# Substitutions in a nanobody directed at ribosome-binding factor A

Target, ribosome-binding factor A from Clostridium novyi: MARYRLGRINEEVKKEISNIIRDDIHDPRLTGMVSVTRVEVTNDLRYAKVFISIFGSDESKTETLEALKSSAGFIRREVGHRVKLRYTPEILLELDESIEHGMHINDLLSNLKEKKRNDNR

Starting nanobody (both chains numbered sequentially): EVQLVESGGGLVQPGGSLRLSCAASGFTVDDYTMGWFRQAPGQEREFVALIKPDSDTTDYSDSAKGRFTISRDNAKNTVYLQMNSLKPEDTGVYFCAAQLPRGRGRGLPDELYWGQGTQVTVSS

Here is the predicted structure of the unmutated complex.
Amino acid sequence: MARYRLGRINEEVKKEISNIIRDDIHDPRLTGMVSVTRVEVTNDLRYAKVFISIFGSDESKTETLEALKSSAGFIRREVGHRVKLRYTPEILLELDESIEHGMHINDLLSNLKEKKRNDNR
Amino acid sequence: EVQLVESGGGLVQPGGSLRLSCAASGFTVDDYTMGWFRQAPGQEREFVALIKPDSDTTDYSDSAKGRFTISRDNAKNTVYLQMNSLKPEDTGVYFCAAQLPRGRGRGLPDELYWGQGTQVTVSS
């Protein structure tokens, strides 16, 4: 019952986030191809973990991830308008790891962390 | 129904050229991000090139830069991959992909839409 309802929420949020990324994010850094593979909304509706795969050059993957992270507030607002939840969850983006390419994905995430840390200095 | 049909593959000598075509139906290629990927036996499918809607913005893998060109012809609803200076390492099955809205055609949730592939073999 609660699990069934949460499963429907996950799928509805996934659908709407996929469409928002495709149609409504106009950031010029969104240069790669994006697939939303899974969404996990917490039971208290405070967070939505959004798992993504990004295809492109290493530069495009980095730019795309930056664009999506910068757009998290916009994505959250649009989800709130489209999904009609009692509480609109905060969007947490995570890269979906591939077994064969796990090292490359982890390197990309590490580079983004170092870039953000340096920018905040 | 969404359909992507690749053609133009074949056997070619190193240094040769091929032009791959991806004929699309069920959507307009100008409206969506389109891409080319390739897969050698026993390998993961790897990115080759993409083209963004409306902007003609393109992106290439390191191995494709300077040798391959993605383009589209909106009148024919077709995406091309012009491949020059081919090397044995370019051998594989080449797939066209489309980033379409969820719920169109055969798509699994969150997957790109794929064609069936066309074989490219670069061998002396």

All structures and effects on binding described here come from a predictive model rather than from laboratory measurement.

## CDR contacts with the target's helix and strand

Round 1 combines Y32F and T33L in CDR1, and recognition of the target is predicted to deteriorate. Binder Tyr32 rests against target Arg22, whereas Phe32 finds no lasting partner. Leu33 still meets target Met33, but the binder shifts and its Leu50 and Lys52 lose their contacts with target Gly32. Neither substitution is kept.

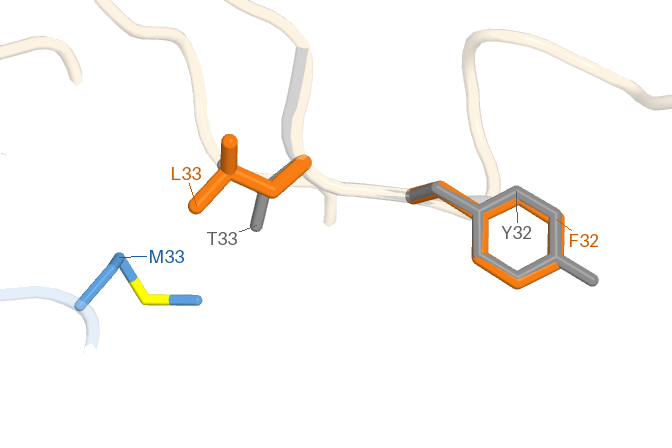
Y32F and T33L near target Met33, with the old binder overlaid on the new pose, old side chains in gray, new ones in orange and target residues in blue. Here and below, any dashes link polar atoms that lie close in one sampled model; some don't hold up in repeat predictions, and the text doesn't count them.

Round 2 pairs T57R in CDR2 with R102T in CDR3, after which predicted binding improves. Binder Arg102 lies against target Lys15 and Ser18, with its positive charge close to target Lys14. Thr102 keeps the Lys15 contact and hydrogen-bonds to Ser18, while Arg57 only grazes target Pro28. Relief of charge repulsion is a plausible cause, although the two substitutions are not tested separately. Both enter the working design.

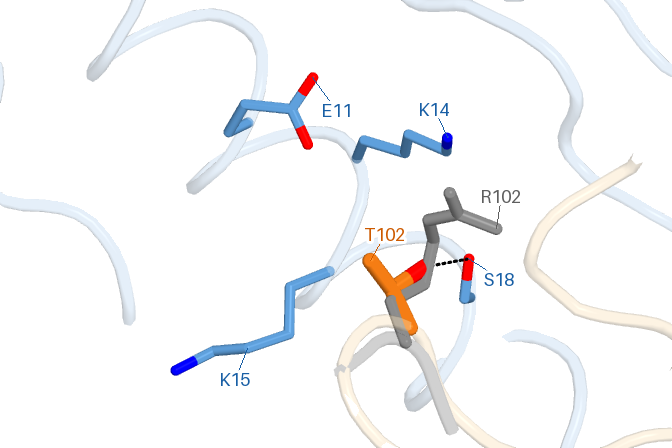
R102T beside target Glu11, Lys14, Lys15 and Ser18.

With T33L and P101L in round 3, the binder is expected to bind less tightly. The leucines retain their predecessors' partners, target Met33 and Arg22 respectively, but the binder moves and its Lys52 again loses the hydrogen bond to target Gly32. The resemblance to round 1 casts suspicion on the bulkier Leu33 without isolating it.

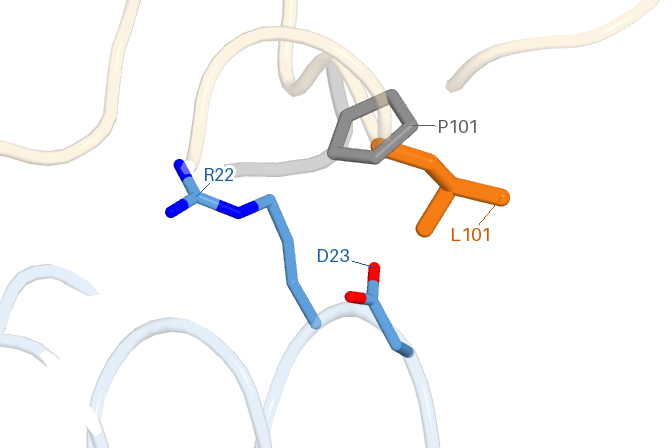
P101L beside target Arg22 and Asp23.

## CDR2 and the target loop around Gly32

With L50V in round 4, the modelled binder holds the target less firmly. Binder Leu50 spans target Gly32 and Met33, whereas the shorter valine reaches only Met33, and the pose changes. Because glycine has no side chain, the binder probably needs leucine's reach to fill the space against it.

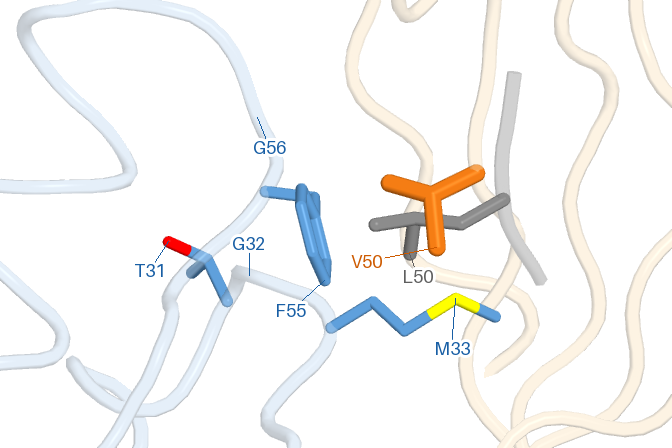
L50V facing target Gly32 and Met33.

Should L50D and E111N be made, as in round 5, predicted recognition deteriorates sharply. Asp50 also loses target Gly32 and places a carboxylate against the nonpolar target Met33, where shedding water is likely to be costly. In CDR3, Asn111 trades the faint contacts of Glu111 for one with target Ser18. The binder is displaced, and its Leu112 leaves Met33. Either substitution may contribute, and both are dropped.

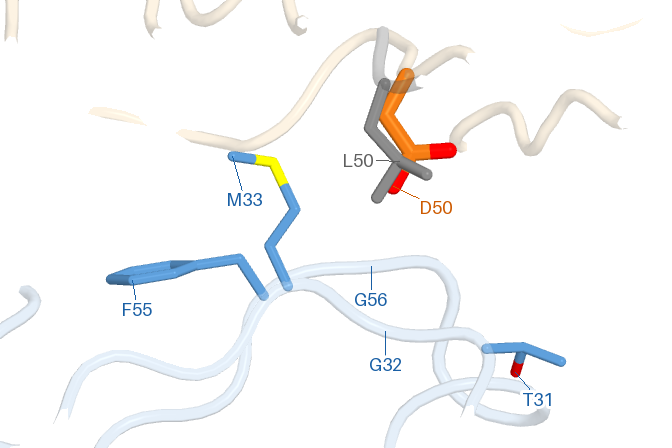
L50D facing target Gly32, Met33 and Phe55.

After K52L in round 6, computed binding remains comparable. Binder Lys52 donates a hydrogen bond to the backbone of target Gly32, while leucine instead leans on target Thr31. In the adjusted pose, binder Thr102 gains a backbone hydrogen bond to target Asn19. The lysine's bond thus appears replaceable, although the working design retains Lys52.

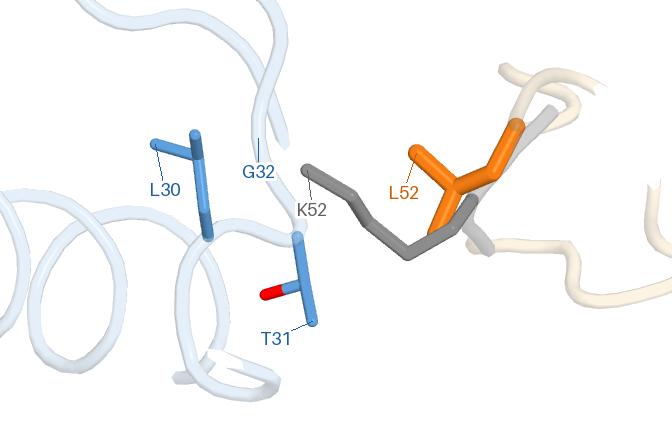
K52L beside target Leu30, Thr31 and Gly32.

## CDR3 and its surroundings

With P109I in round 7, the binder is expected to bind about as tightly. Neither proline nor isoleucine makes a persistent contact here, so the added hydrophobic surface presumably has nothing to cover. Binder Lys52 gains a hydrogen bond to the backbone of target Leu30 without evident benefit, and Pro109 stays.

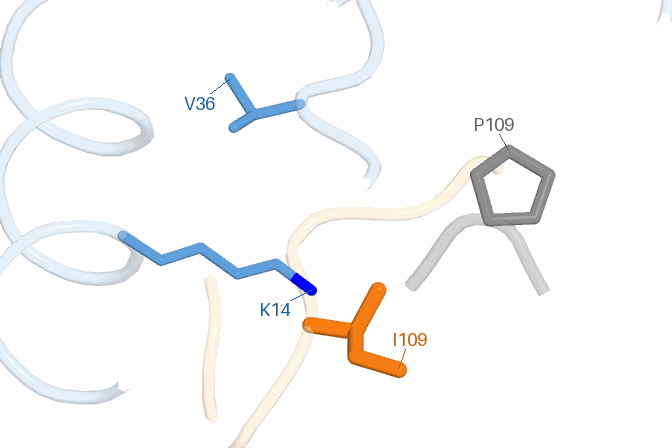
P109I with target Lys14 and Val36.

With P109L in round 8, the binder is predicted to hold the target about as firmly. The pose moves, but leucine engages the target no more consistently than proline does, and it is not adopted.

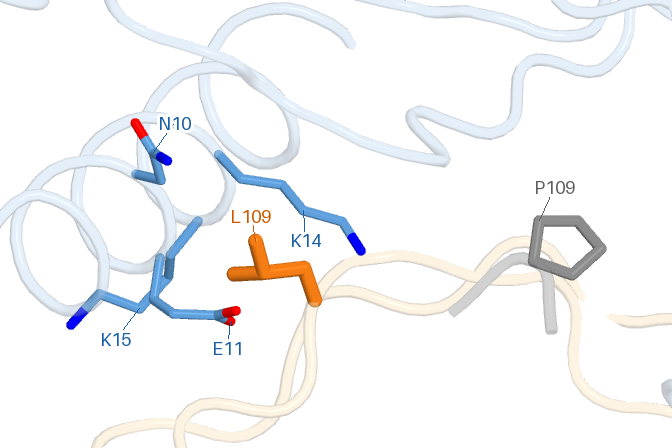
P109L with target Asn10, Glu11, Lys14 and Lys15.

Round 9 introduces A98M and P101R, and modelled recognition deteriorates. Arg101 keeps proline's contact with target Arg22 and forms a salt bridge with target Asp23, but it also brings two positive side chains together. Met98 loses alanine's marginal contact with target Met33, and binder Leu112 leaves target Ser35. Repulsion from Arg22 may offset the salt bridge, or the larger methionine may disturb the base of CDR3.

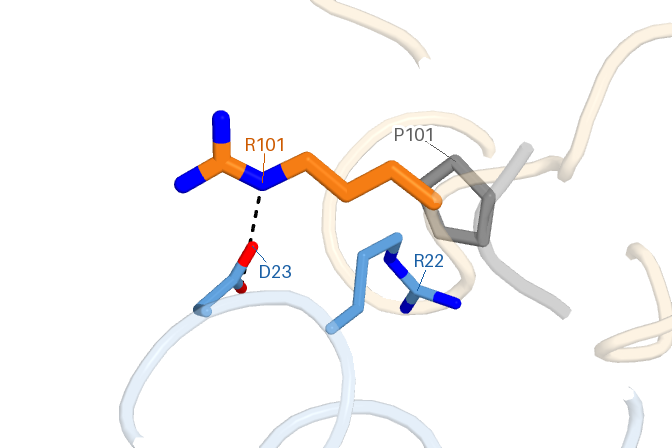
P101R beside target Arg22 and Asp23.

Predicted binding after P109A in round 10 remains comparable. Like proline, alanine has no stable partner. The binder resettles, gaining hydrogen bonds from its Lys52 to the backbone of target Leu30 and between its Leu100 backbone and target Arg22. These bring no net advantage, and the working design is unchanged.

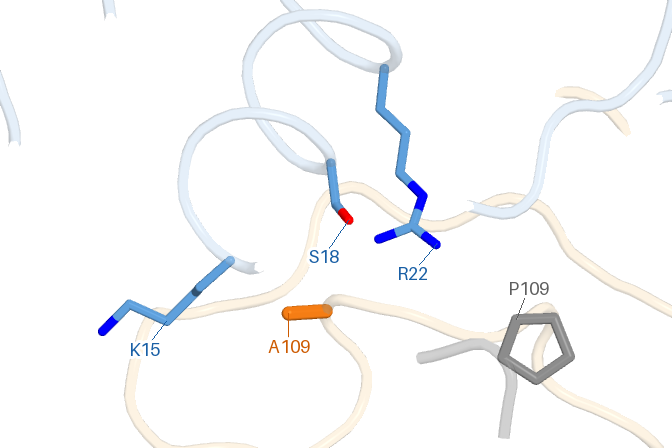
P109A with target Lys15, Ser18 and Arg22.

With L112W in round 11, the binder is expected to bind less tightly. Binder Leu112 fits among target Met33, Ser35 and Phe55, of which tryptophan retains only Met33. The pose changes, separating binder Tyr32 from target Arg22 and loosening the packing of binder Gln99 against target Val34. The rigid indole seems too large for a site that accommodates leucine.

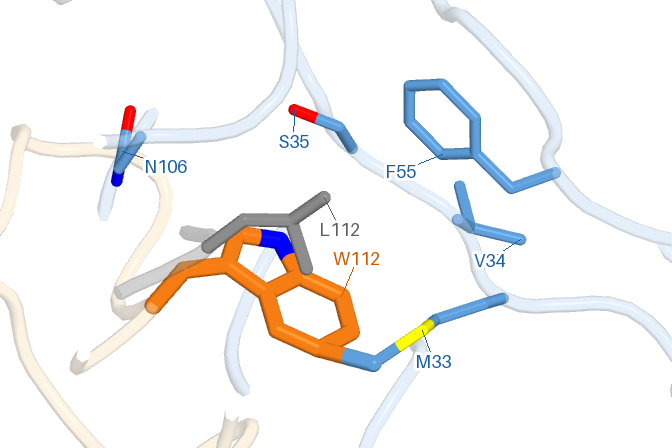
L112W among target Met33, Val34, Ser35 and Phe55.

## Polar contacts of CDR2 and CDR3

With K52D and T102Y in round 12, the modelled binder holds the target less firmly. Aspartate cannot donate lysine's hydrogen bond to the backbone of target Gly32, and it only brushes target Thr31. Tyr102 lies along target Lys14 and Lys15 and bonds through its backbone to target Asn19, but gives up threonine's bond to target Ser18. Packing against target Val34 and Ser35 is also lost elsewhere. The cost cannot be assigned to either substitution alone.

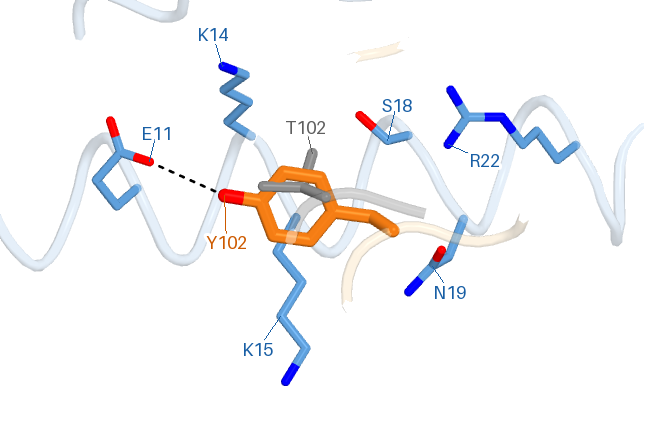
T102Y beside target Lys14, Lys15, Ser18 and Asn19.

Should D59G and R106Y be made, as in round 13, predicted recognition deteriorates severely. In the working design, binder Asp59 hydrogen-bonds to the backbone and side chain of target Ser57 and to target Ser60, while binder Arg106 has no regular partner. The variant cannot be placed reliably on the target, so its contacts are unknown. Loss of the aspartate's network is the likelier cause, although an effect of Tyr106 on CDR3 is not excluded.

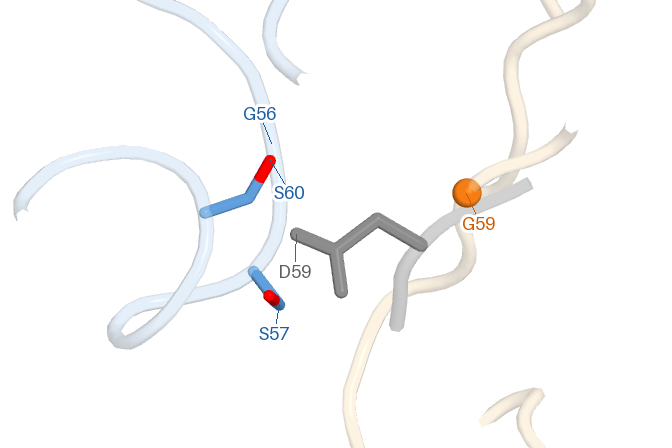
D59G with target Gly56, Ser57 and Ser60.

## CDR3 along the target's strand and adjacent helix

After L108Y and E111S in round 14, computed binding improves. Tyr108 lightly touches target Gly102 and Met103, where leucine has no lasting contact. Ser111, like the glutamate it replaces, skims target Ser35 and Val36, and it now approaches target Ser18 and Val34 instead of Lys14. The binder repositions, and its Lys52 bonds to the backbone of target Leu30. These modest contacts explain little by themselves, but a small, neutral residue may sit more easily beside the strand. Both substitutions are carried forward.

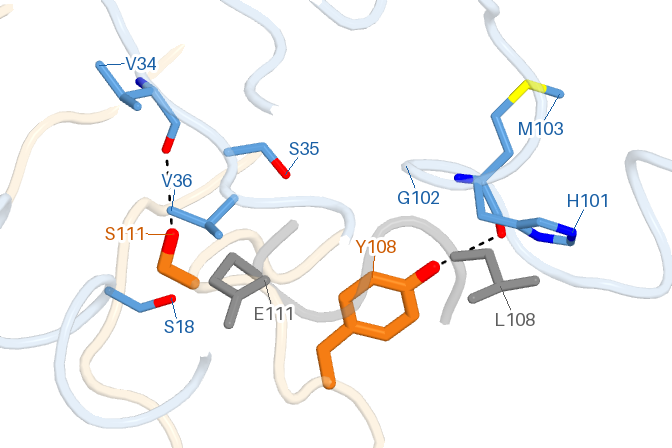
E111S and L108Y with target Ser18, Val34, Ser35, Val36, Gly102 and Met103.

With P101G in round 15, the binder is expected to bind more tightly. Proline's packing against target Arg22 gives way to glancing contacts with target Ser18, Asn19 and Arg22, while the backbone of binder Leu100 gains a hydrogen bond to Arg22. Glycine's flexibility may let the loop turn its backbone toward the arginine, a freedom that leucine and arginine would offer less readily. Gly101 joins the working design.

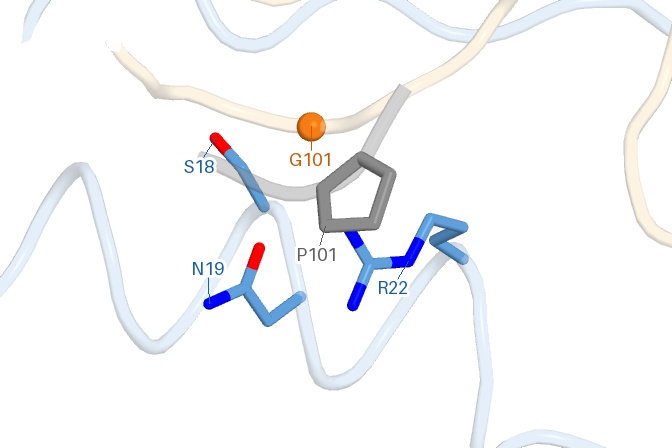
P101G beside target Ser18, Asn19 and Arg22.

With P109V in round 16, the binder is predicted to hold the target more firmly. Binder Pro109 by now rests on target Ser35, whereas valine has no persistent partner. Binder Asp110 gains contact with target Thr37, but other interactions lapse, including the bond from binder Thr102 to target Ser18. The contacts do not clearly explain the gain. An effect on loop shape is possible, and because the neutral substitutions at position 109 were made in a different CDR3 background, they do not show valine to be unique. Val109 is retained.

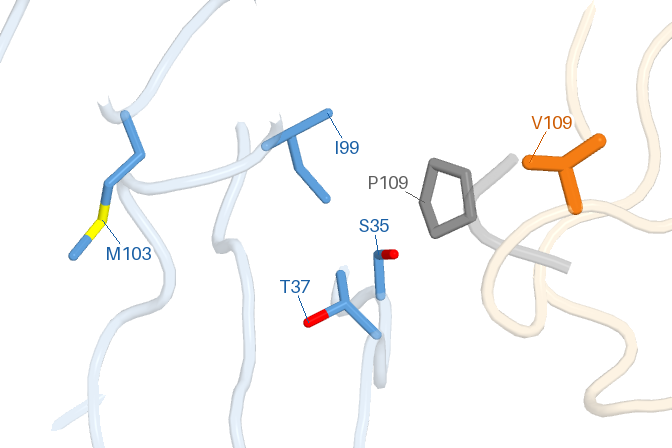
P109V with target Ser35, Thr37, Ile99 and Met103.

Round 17 combines D110A with S111E, and recognition is predicted to deteriorate. Binder Asp110 hydrogen-bonds through its backbone to target Ser35 and Val36 and lies against target Thr37. Alanine keeps none of these contacts despite having the same backbone groups, which suggests that the segment rearranges. Glu111 gains a salt bridge with target Lys14 and a backbone bond to Ser35, but loses serine's bond to the Val36 backbone. The pair is discarded.

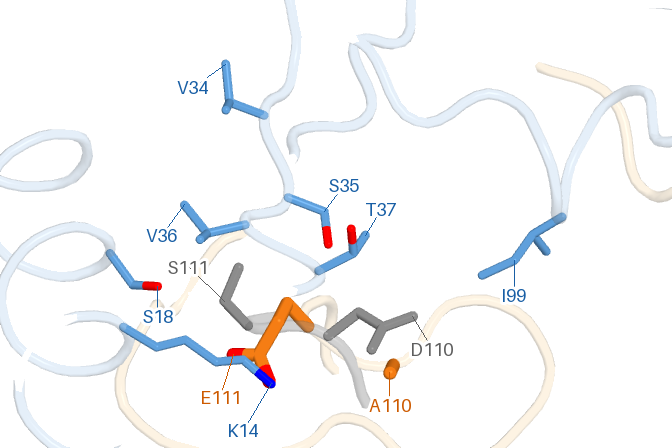
D110A and S111E beside target Lys14, Ser35, Val36 and Thr37.

After S111E alone in round 18, predicted binding deteriorates greatly. Glutamate still touches target Val36 but no longer hydrogen-bonds to its backbone, and binder Asp110 loses target Thr37. This reversal isolates the value of Ser111, whose short hydroxyl side chain appears well matched to the strand. No salt bridge to target Lys14 forms here, which may be why the loss exceeds that of round 17.

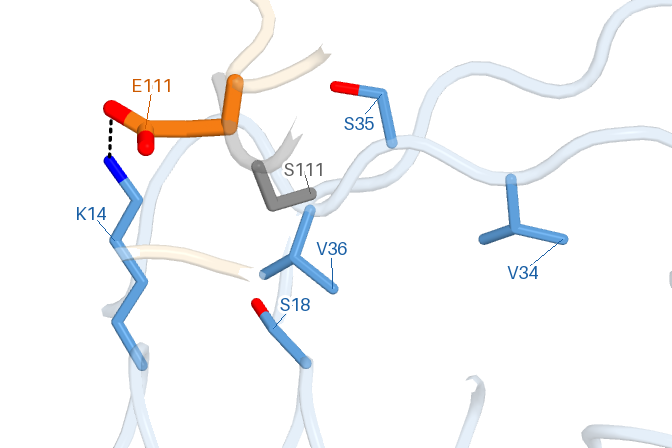
S111E beside target Lys14, Ser18, Val34, Ser35 and Val36.

## The complete interface

The best design is the working design from round 16. It carries T57R, P101G, R102T, L108Y, P109V and E111S, has a confidently modelled interface and is predicted to bind far better than the starting nanobody.

Final sequence: EVQLVESGGGLVQPGGSLRLSCAASGFTVDDYTMGWFRQAPGQEREFVALIKPDSDRTDYSDSAKGRFTISRDNAKNTVYLQMNSLKPEDTGVYFCAAQLGTGRGRGYVDSLYWGQGTQVTVSS

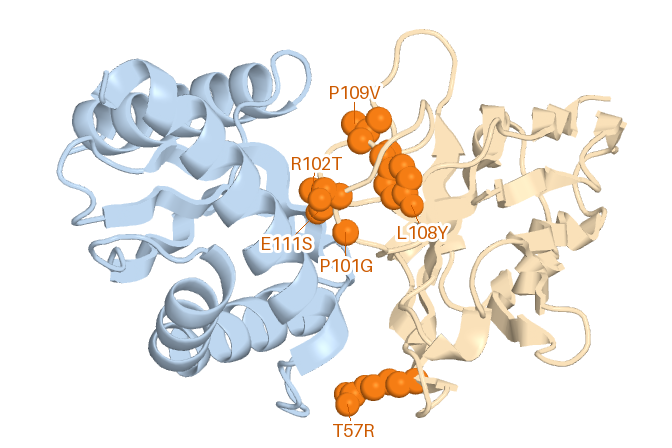
The final complex, with the target in pale blue, the binder in pale orange and the side chains that differ from the start as orange spheres.

The predictions favor a closely fitted, largely nonpolar surface over target Gly32, Met33 and Phe55, supplied by binder Thr33, Phe37, Phe47, Leu50 and Leu112. Size matters in both directions, since leucine is preferred to valine at position 50 and to tryptophan at 112.

Around this patch, they favor hydrogen bonds, many of them to the target's backbone. Binder Asp59 engages target Ser57 and Ser60, while binder Gln99, Asp110 and Ser111 follow the target strand from Val34 to Thr37, with the clearest evidence for serine at 111. Facing the target helix, the preferred binder residues are a flexible glycine at 101 and, less certainly, a small neutral side chain at 102. Position 52 accepts lysine or leucine, and valine at 109 appears to help indirectly in the remodelled CDR3.

The predictions argue strongly against glutamate at binder position 111. On the weaker evidence of paired substitutions, they also disfavor removing Asp59 or Asp110, placing aspartate at 50 or 52, enlarging Thr33 to leucine, and setting a positive charge beside target Lys14 or Arg22.